# Building an Antibody Interface on a HicB-like Antitoxin

## The surface under the antibody

The antibody covers a mixed surface: one side of a helix, a patch of strands rich in charge and aromatic rings, and a loop between them containing proline and glycine. The target is a HicB-like antitoxin domain from Acidobacteriota; antitoxins of this family neutralise a partner toxin.

Target sequence: MTLYSYPITVEREGKRYYAYSDDFPGVYGLGKSIEQAKKSILEAMRLYIQHCRKKGKPVPATRTVYAETVTLAMD

Starting antibody, heavy chain (HC) then light chain (LC): VH: QVQLQQSGAEVKKPGESLKISCKGSGYDFAFHFVGWVRQMPGKGLEWMGIIFPARDFKRYSPSFQGQVTISADKSISTAYMQWSSLKASDTAMYYCARGNGDEEYEYIIILENALGIWGQGTMVTVSS VL: DIQMTQSPSTLSASVGDRVTITCRASQSTSDYVAWYQQKPGKAPKLLIYQSTKLYSGVPSRFSGSESGTEFTLTISSLQPDDFATYYCQQLGPYSSTFGQGTKLEIK

A model of the two together, with the target as the first chain:
């Protein structure tokens, strides 16, 4: 069993959410909630990795980052 | 019904600018790739580039990088291709096309998304 | 960049024939291939995606296969409507490339 770690971003567009990773160009997870979009991109990333392995292409390197959304209150 | 409607034929002179359009209807425009394909008279198909409108994610063929600009306006479900200064060698038919995924898909992988829905084409003629 | 070399450039065949069109990728790690049909004055139509999957509404006489860097479109029994130009397309995460085309002619 091989573990892979990648940062993802989830954003809202209209009534849907989309998830993406800069390490996986052209791969998007979609959903009506943040959790659905997260589940979706995980499945898409698994399929992309399987394709890379089958075709002998490099799998995107594992990349661990710290990121957060901060909220500022201003007067 | 999913459709792509392209703007009408153009007759231009070298050095003029041009912006052609591709309006999508019958689907959620922001969440489908739109690709652009050139076909010079009597020649084959050439992939020019692609856009994912939701994120404004773009990629160009190396042959077209810096030659054209691909853009989209999500508010009116329209993709664009733009030249700042046309050349006679830009004379061609230009197609837009959408990926072949349906509206019930849960994810997008560009490697799996061929060009399934095509616009009717915009003929651009550039001559002095 | 991956180059796609299509062969033959022109193919003459009769109704009922089995025909095969081939695309070869310049690199051993090519991604998926799509196949398109185009008739004069018309936009292309998608036939096959992901190298082997039949697009909705396409007759089952069309099929696609892949082996290494070689990709094949087969028409099992040629019909009059099948005389057209055929293109392969390599799909990558950053860019894409079409083959130069194969004109399928009656005779």
């Amino acid at each position: 069993m091989t573990l892979y770690s990648y940062p993802i971003t989830v954003e809202r567009e209209g009534k849907r959410y989309y998830a993406y990773s800069d390490d996986f160009p052209g791969v998007y997870g979609l959903g009506k909630s943040i959790e659905q979009a997260k589940k979706s991109i995980l499945e898409a990333m698994r399929l992309y990795i399987q394709h890379c392995r089958k075709k002998g292409k490099p799998v995107p390197a594992t990349r661990t980052v710290y990121a957060e959304t901060v909220t500022l209150a201003m007067d | 019904q999913v459709q792509l409607q392209q703007s009408g034929a153009e007759v231009k002179k070298p050095g003029e600018s041009l912006k052609i359009s591709c309006k999508g209807s019958g689907y959620d425009f922001a969440f489908h790739f739109v690709g652009w394909v050139r076909q010079m008279p009597g020649k084959g198909l050439e992939w020019m580039g692609i856009i994912f409108p939701a994120r404004d994610f773009k990629r160009y063929s190396p042959s077209f990088q810096g030659q054209v600009t691909i853009s989209a306006d999500k508010s009116i479900s329209t993709a664009y291709m733009q030249w700042s200064s046309l050349k006679a060698s830009d004379t061609a038919m230009y197609y837009c096309a959408r990926g072949n995924g349906d509206e019930e898909y849960e994810y997008i992988i560009i490697l799996e998304n061929a060009l399934g829905i095509w616009g009717q084409g915009t003929m651009v003629t550039v001559s002095s | 960049d991956i180059q796609m070399t299509q062969s033959p450039s022109t193919l003459s065949a009769s109704v009922g024939d089995r025909v095969t069109i081939t695309c070869r990728a310049s690199q051993s790690t090519s991604d998926y291939v799509a196949w398109y049909q185009q008739k004069p004055g018309k936009a292309p139509k998608l036939l096959i995606y992901q190298s082997t999957k039949l697009y909705s509404g396409v007759p089952s006489r069309f099929s696609g296969s892949e082996s290494g860097t070689e990709f094949t479109l087969t028409i099992s029994s040629l019909q009059p409507d099948d005389f057209a130009t055929y293109y392969c397309q390599q799909l990558g995460p950053y860019s894409s490339t079409f083959g130069q085309g194969t004109k399928l002619e009656i005779k």

Residues are numbered sequentially along each chain, not by an antibody scheme. The helix offers S40, E43, A44, L47, Y48, H51 and K55. The strands offer E11, E13, R16, Y18, Y20 and L30, and the loops offer P25, G26, V27, Y28 and K57. HC loop 3 lies along the helix and the P25–Y28 loop, HC loops 1 and 2 cover the strands and Y28, and LC loop 1 sits near H51 and K57.

Every structure and every binding outcome here is computed, not measured at the bench. Each mutation is made on the best design so far, called the reference, which at first is the starting antibody.

## The helix at A44, L47, Y48 and H51

Does HC L111F bring about stronger binding than that of the reference? Yes, stronger binding is predicted, and F111 joins the reference. Residue 111 is in HC loop 3, where L111 packs against target Y48 and H51. F111 keeps both contacts, although HC I109 loses its touch on L47. An aromatic ring probably suits these two ring-bearing neighbours better than leucine does.

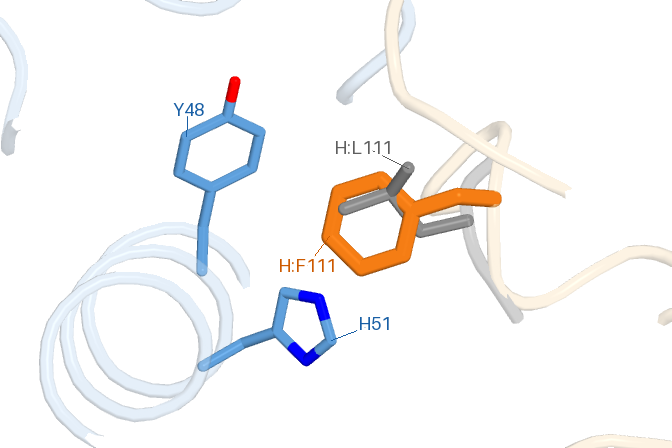
Close-up of HC L111F beside target Y48 and H51, with the old side chain in gray, the new one in orange and the target's residues in blue. These views use one predicted model apiece and draw its polar contacts as dashes; some don't hold up in repeat predictions, and the text doesn't count them.

What happens to binding of the target when the antibody carries HC Y107N and LC Y94M together? Binding probably deteriorates, so the reference stands. HC Y107 packs on A44 and L47 of the helix; N107 keeps only A44, while HC I109 picks up L47. LC Y94 rests on P25, and M94 finds no lasting contact. Asparagine, small and polar, is probably a poor substitute beside alanine and leucine, but the pair can't be separated here.

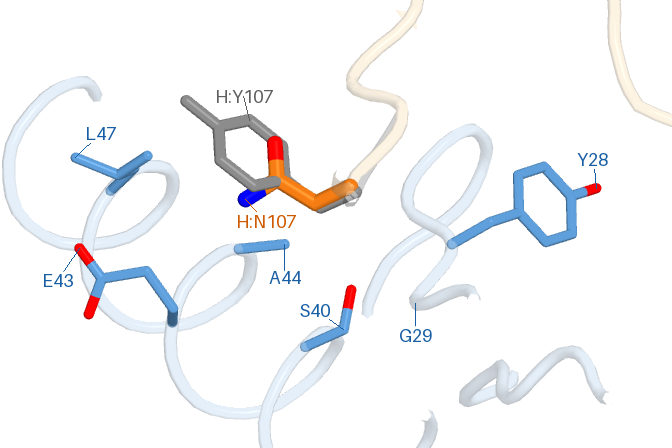
Close-up of HC Y107N with target Y28, G29, S40, E43, A44 and L47.

## Around Y28 and the light-chain edge

Would the HC F52L variant outcompete the reference for the target? No, plausibly it would lose, by this prediction, and F52 stays. This HC loop 2 residue packs on target Y28, and L52 still does. Nearby, however, HC A54 loses its packing on Y18. Leucine's lack of an aromatic ring to set against Y28 may be part of the cost.

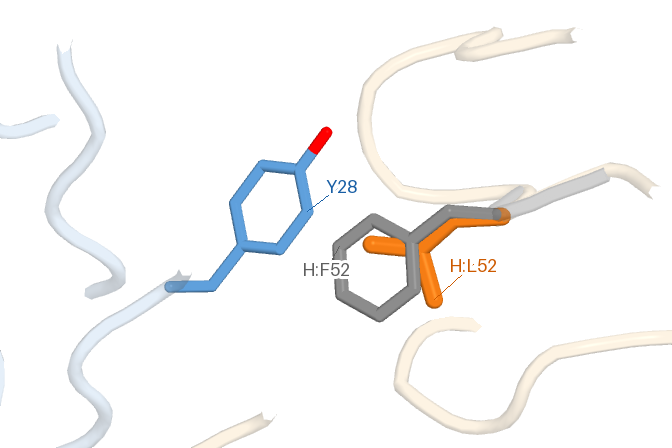
Close-up of HC F52L with target Y28.

Is the LC S30G variant worse at binding the target than the reference? Yes, it is predicted to be worse, and S30 is kept. S30, in LC loop 1, makes only slight contact with K55. G30 actually gains a hydrogen bond from its backbone to H51, so the contacts don't explain the drop.

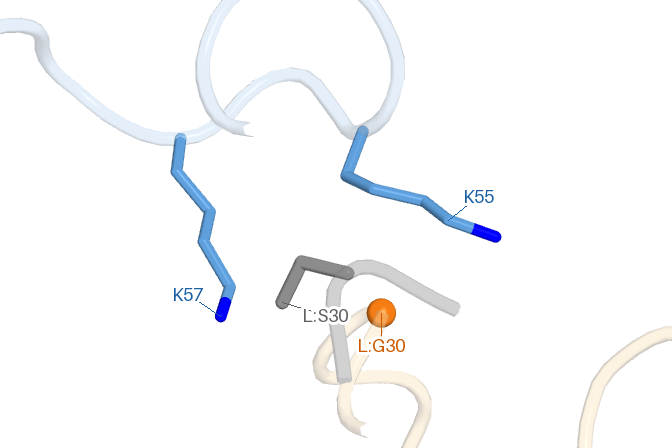
Close-up of LC S30G with target K55 and K57.

Is the pairing of HC F33W and HC Y107K a neutral change as far as binding goes? No, it's predicted to be detrimental, and neither mutation is adopted. At the mutated sites contact grows: W33 touches G26 as well as Y28, and K107 adds E43 to A44 and L47. HC I109 also reaches L47. Over the strands, though, HC A30 leaves E13, and A54 loses both its packing on Y18 and its backbone hydrogen bond to it. Those losses may outweigh the gains; which mutation causes them is unclear.

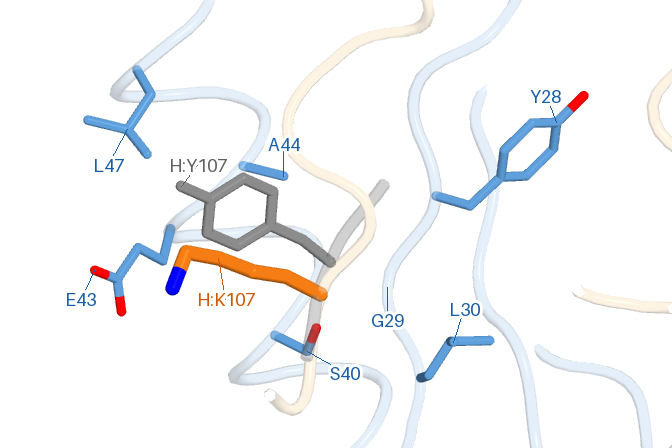
Close-up of HC Y107K with target Y28, G29, L30, S40, E43, A44 and L47.

## Where HC loop 3 passes L30 and S40

True or false: the variant with HC E106G and LC Y94N binds the target less tightly than the reference does? False; it is predicted to bind more tightly, and both mutations enter the reference. G106 preserves the backbone-to-backbone hydrogen bond with L30. N94 gives up LC Y94's packing on P25. Elsewhere HC A30 loses E13, and HC R55 loses its salt bridge with D22. The contacts show no source for the gain, and neither mutation can claim it alone.

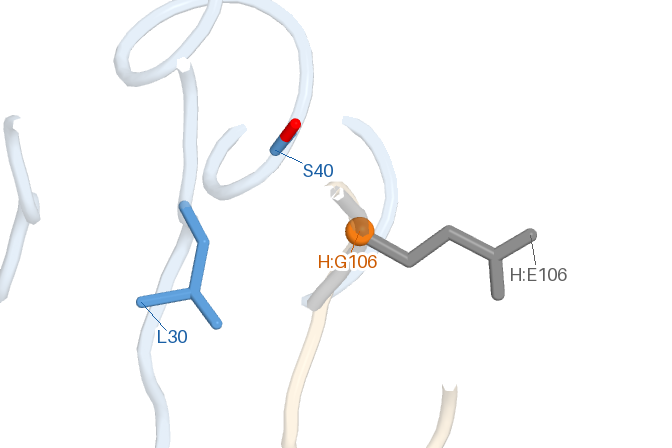
Close-up of HC E106G with target L30 and S40.

Does HC Y105G bring about stronger binding than that of the reference? No; predicted binding matches the reference, which remains unchanged. Y105, also in HC loop 3, packs on R16, G31 and K32. G105 has no side chain to do this, but its backbone hydrogen-bonds to S40, and the backbone of LC D31 gains a bond to K55. These new bonds may offset the lost packing.

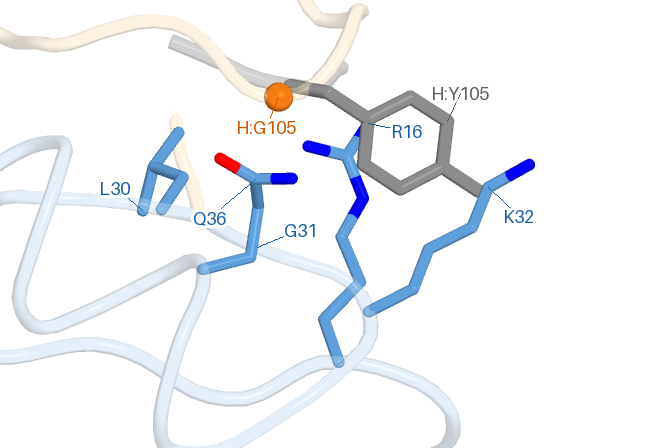
Close-up of HC Y105G with target R16, L30, G31, K32 and Q36.

## G26, V27 and the neighbouring helix

What happens to binding of the target when the antibody carries HC I110F? Binding probably deteriorates, and by a large margin, so I110 is retained. I110 packs on G26 and shares a backbone-to-backbone hydrogen bond with it. F110 keeps both, and HC G106 even gains a backbone bond to S40; the one loss is LC T29's packing on K57. The contacts hardly account for so large a fall, though the bulkier ring may be hard to accommodate.

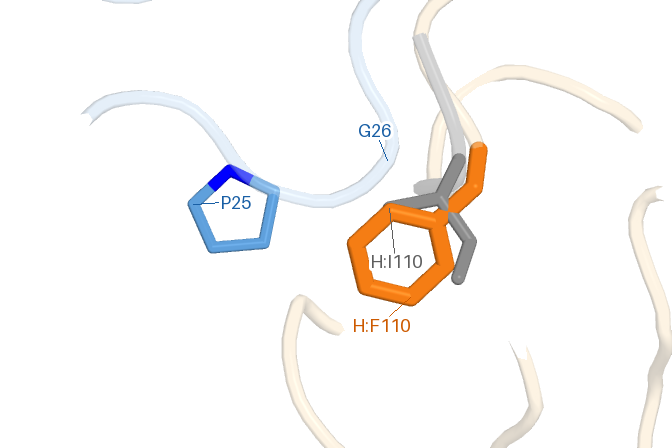
Close-up of HC I110F with target P25 and G26.

Would the HC I109L variant outcompete the reference for the target? No, plausibly it would lose, according to the model, and I109 remains. I109 packs on V27 and A44, bridging loop and helix. L109 holds both and adds L47 and Y48, while G106 gains a backbone hydrogen bond to S40. More contact comes with weaker predicted binding, which the contacts leave unexplained.

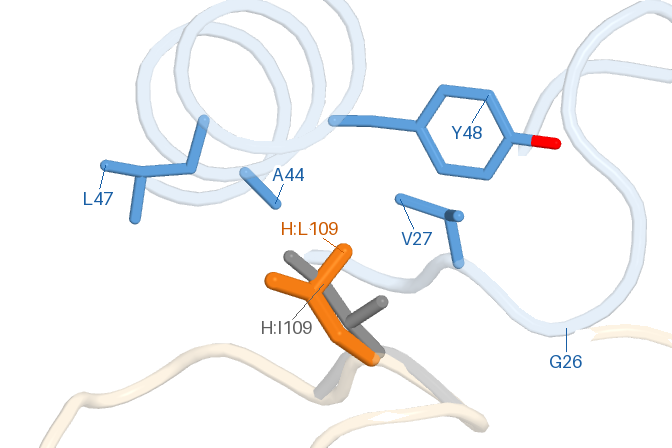
Close-up of HC I109L with target G26, V27, A44, L47 and Y48.

## The strands at E13, R16 and Y18

Is the HC F31R variant worse at binding the target than the reference? Yes, it is predicted to be much worse, and F31 stays. This HC loop 1 residue packs on E13, R16, Y18 and L30. R31 keeps only Y18 and L30, and it puts a positive charge close to the positive R16. HC D28 loses its salt bridge with R16, and HC K74 its packing on E13. Repulsion between like charges is the likely reason.

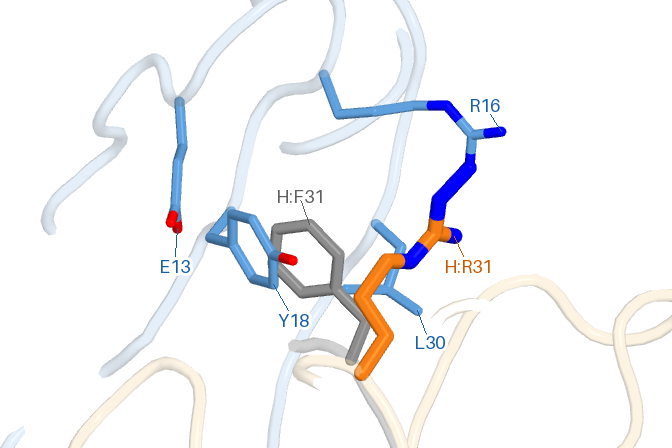
Close-up of HC F31R with target E13, R16, Y18 and L30.

Is HC F52W a neutral change as far as binding goes? Yes, it is predicted to be neutral, and the reference keeps F52. W52 extends the contact with Y28 to Y18 and L30. Around it, HC A30 gains E13, F57 gains Y28 and G106 gains a backbone bond to S40, while R55 leaves Y28. Unlike leucine in the earlier trial, tryptophan retains an aromatic ring, which may be why nothing is lost.

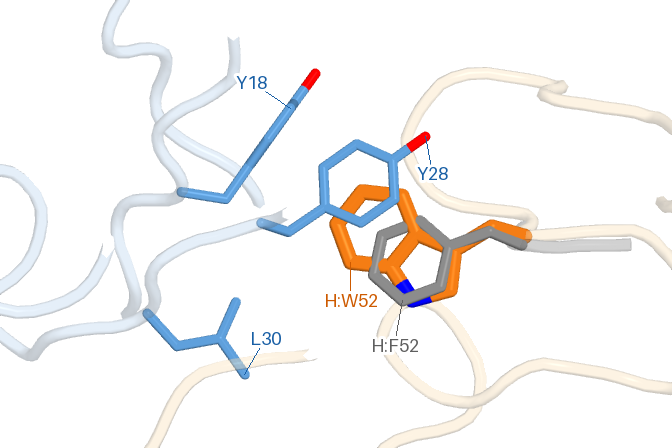
Close-up of HC F52W with target Y18, Y28 and L30.

True or false: the HC E103Q variant binds the target less tightly than the reference does? False; predicted binding is roughly equal, and E103 is left in place. In the starting antibody, E103 of HC loop 3 forms a salt bridge with R16, but in the current reference it only grazes that residue. Q103 has no lasting contact. Removing a charge that is hardly engaged probably costs little.

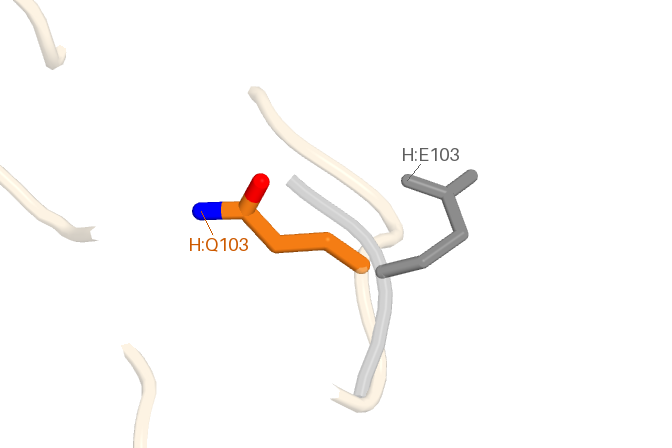
Close-up of HC E103Q, with no target residue close enough to be drawn.

## Back to the helix at A44 and L47

Does HC Y107L bring about stronger binding than that of the reference? No, binding is predicted to weaken, and Y107 stays. Here the position is tested by itself. Y107 packs on E43, A44 and L47; L107 touches S40, E43 and A44 but misses L47. Leucine is greasy enough for this surface, so the smaller size and missing ring are the likelier handicap.

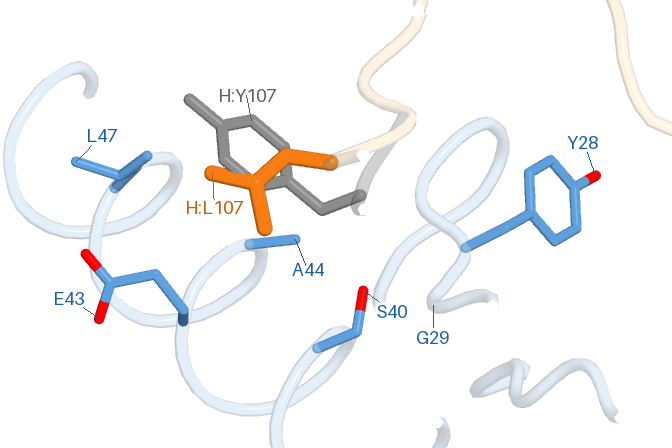
Close-up of HC Y107L with target Y28, G29, S40, E43, A44 and L47.

What happens to binding of the target when the antibody carries HC Y105S and HC F111P together? Binding probably deteriorates greatly, and the reference is kept. S105 loses Y105's packing on R16, G31 and K32. P111 leaves Y48 and H51 and packs on G26 instead. HC Y107 also loses A44 and L47, and G106 its backbone bond with L30. New contacts from I108 to A44, from I109's backbone to that of Y28 and from I110 to V27 don't make up for this. Since Y105G alone is predicted to be level, suspicion falls on P111, which lacks an aromatic ring, but serine isn't tested separately.

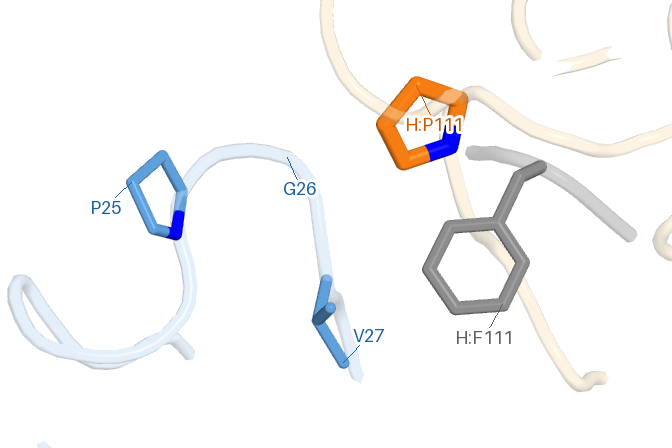
Close-up of HC F111P with target P25, G26 and V27, the old binder laid onto the new pose.

## The strand patch, K57 and S40

Would the HC F31L variant outcompete the reference for the target? Yes, plausibly it would, by this prediction, and L31 joins the reference. L31 keeps all four of F31's partners: E13, R16, Y18 and L30. HC A30 and A54 now pack on E13, and HC D102 forms a salt bridge with R16, though G106 loses its backbone bond with L30. The added pairing of opposite charges at R16 may contribute.

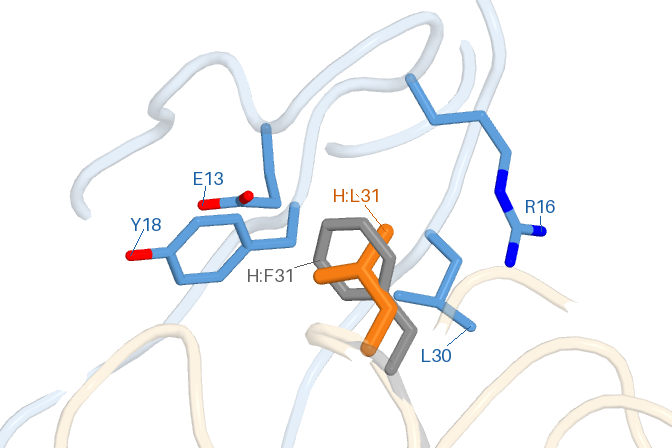
Close-up of HC F31L with target E13, R16, Y18 and L30.

Is the variant with HC F52L and LC T29W worse at binding the target than the reference? Yes, it is predicted to be worse, and neither mutation is carried forward. L52 still packs on Y28, but HC F33 lets go of it. In LC loop 1, T29's backbone hydrogen bond to K57 gives way to packing by W29. F52L alone is also predicted to weaken binding, so it may be enough to explain the result; the effect of T29W stays unknown.

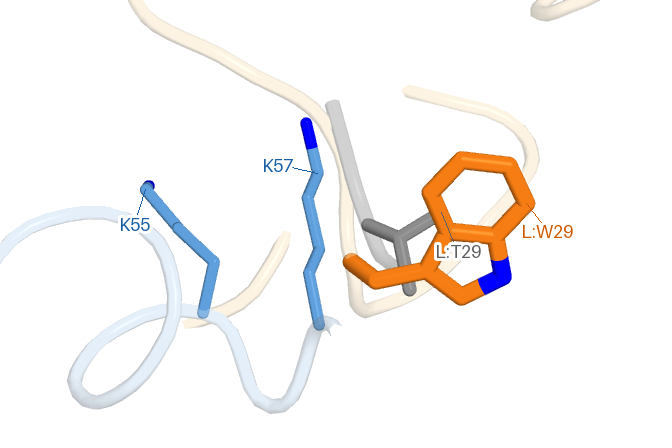
Close-up of LC T29W with target K55 and K57.

Is HC G106E a neutral change as far as binding goes? Yes, it is predicted to be neutral, so the reference keeps G106. E106 holds the backbone bond to S40 and regains the one with L30, and HC Y105 gains packing on L30. In exchange, HC D102 loses its salt bridge with R16 and its packing on L30. Gains and losses may simply cancel.

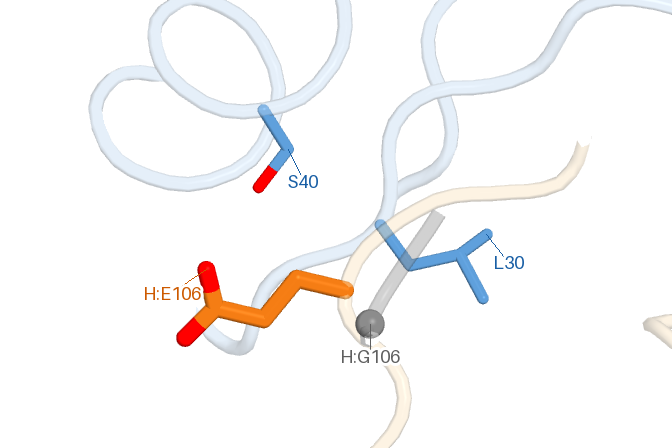
Close-up of HC G106E with target L30 and S40.

The best design overall is therefore the reference with HC F31L, E106G and L111F and LC Y94N. It is predicted to bind far better than the starting antibody.

Final antibody, heavy chain then light chain: VH: QVQLQQSGAEVKKPGESLKISCKGSGYDFALHFVGWVRQMPGKGLEWMGIIFPARDFKRYSPSFQGQVTISADKSISTAYMQWSSLKASDTAMYYCARGNGDEEYGYIIIFENALGIWGQGTMVTVSS VL: DIQMTQSPSTLSASVGDRVTITCRASQSTSDYVAWYQQKPGKAPKLLIYQSTKLYSGVPSRFSGSESGTEFTLTISSLQPDDFATYYCQQLGPNSSTFGQGTKLEIK

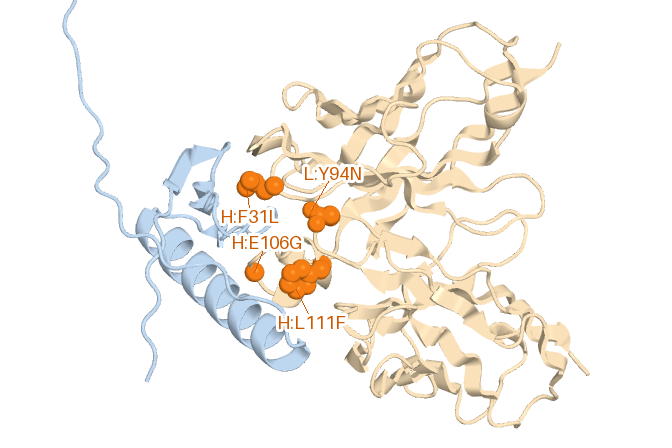
The whole final complex, with the target in pale blue, the binder in pale orange and the side chains that differ from the start as orange spheres.

## What this target wants from a binder

Along the helix, the predictions favor aromatic side chains: phenylalanine at HC 111 against Y48 and H51, and tyrosine at HC 107 against A44 and L47. Asparagine, lysine and leucine at 107 all accompany weaker predicted binding, though only leucine is tried alone. Proline at 111 is best avoided, with the caution that it is tried only beside Y105S.

At Y28, an aromatic residue at HC 52 is favored; phenylalanine and tryptophan look equivalent, and leucine looks worse. Where HC loop 3 meets G26, V27 and A44, isoleucine at 109 and 110 is favored over the close relatives tried, even when those keep or add contacts.

Over the strands, HC 31 wants an uncharged, greasy side chain, with leucine predicted to be better than phenylalanine. Positive charge there should be avoided because R16 is close by. Acidic residues can pair with R16, as D28 and D102 do in the final model, but E103 appears dispensable.

Some positions look tolerant. HC 105 accepts glycine, and HC 106 accepts glycine or glutamate in the latest reference, so the gain seen with E106G and LC Y94N remains unassigned. At LC 30, serine is favored over glycine for reasons the contacts don't reveal. The broader lesson is that adding contacts is no guarantee of better predicted binding: the kind of side chain, and what its neighbours lose, matter too.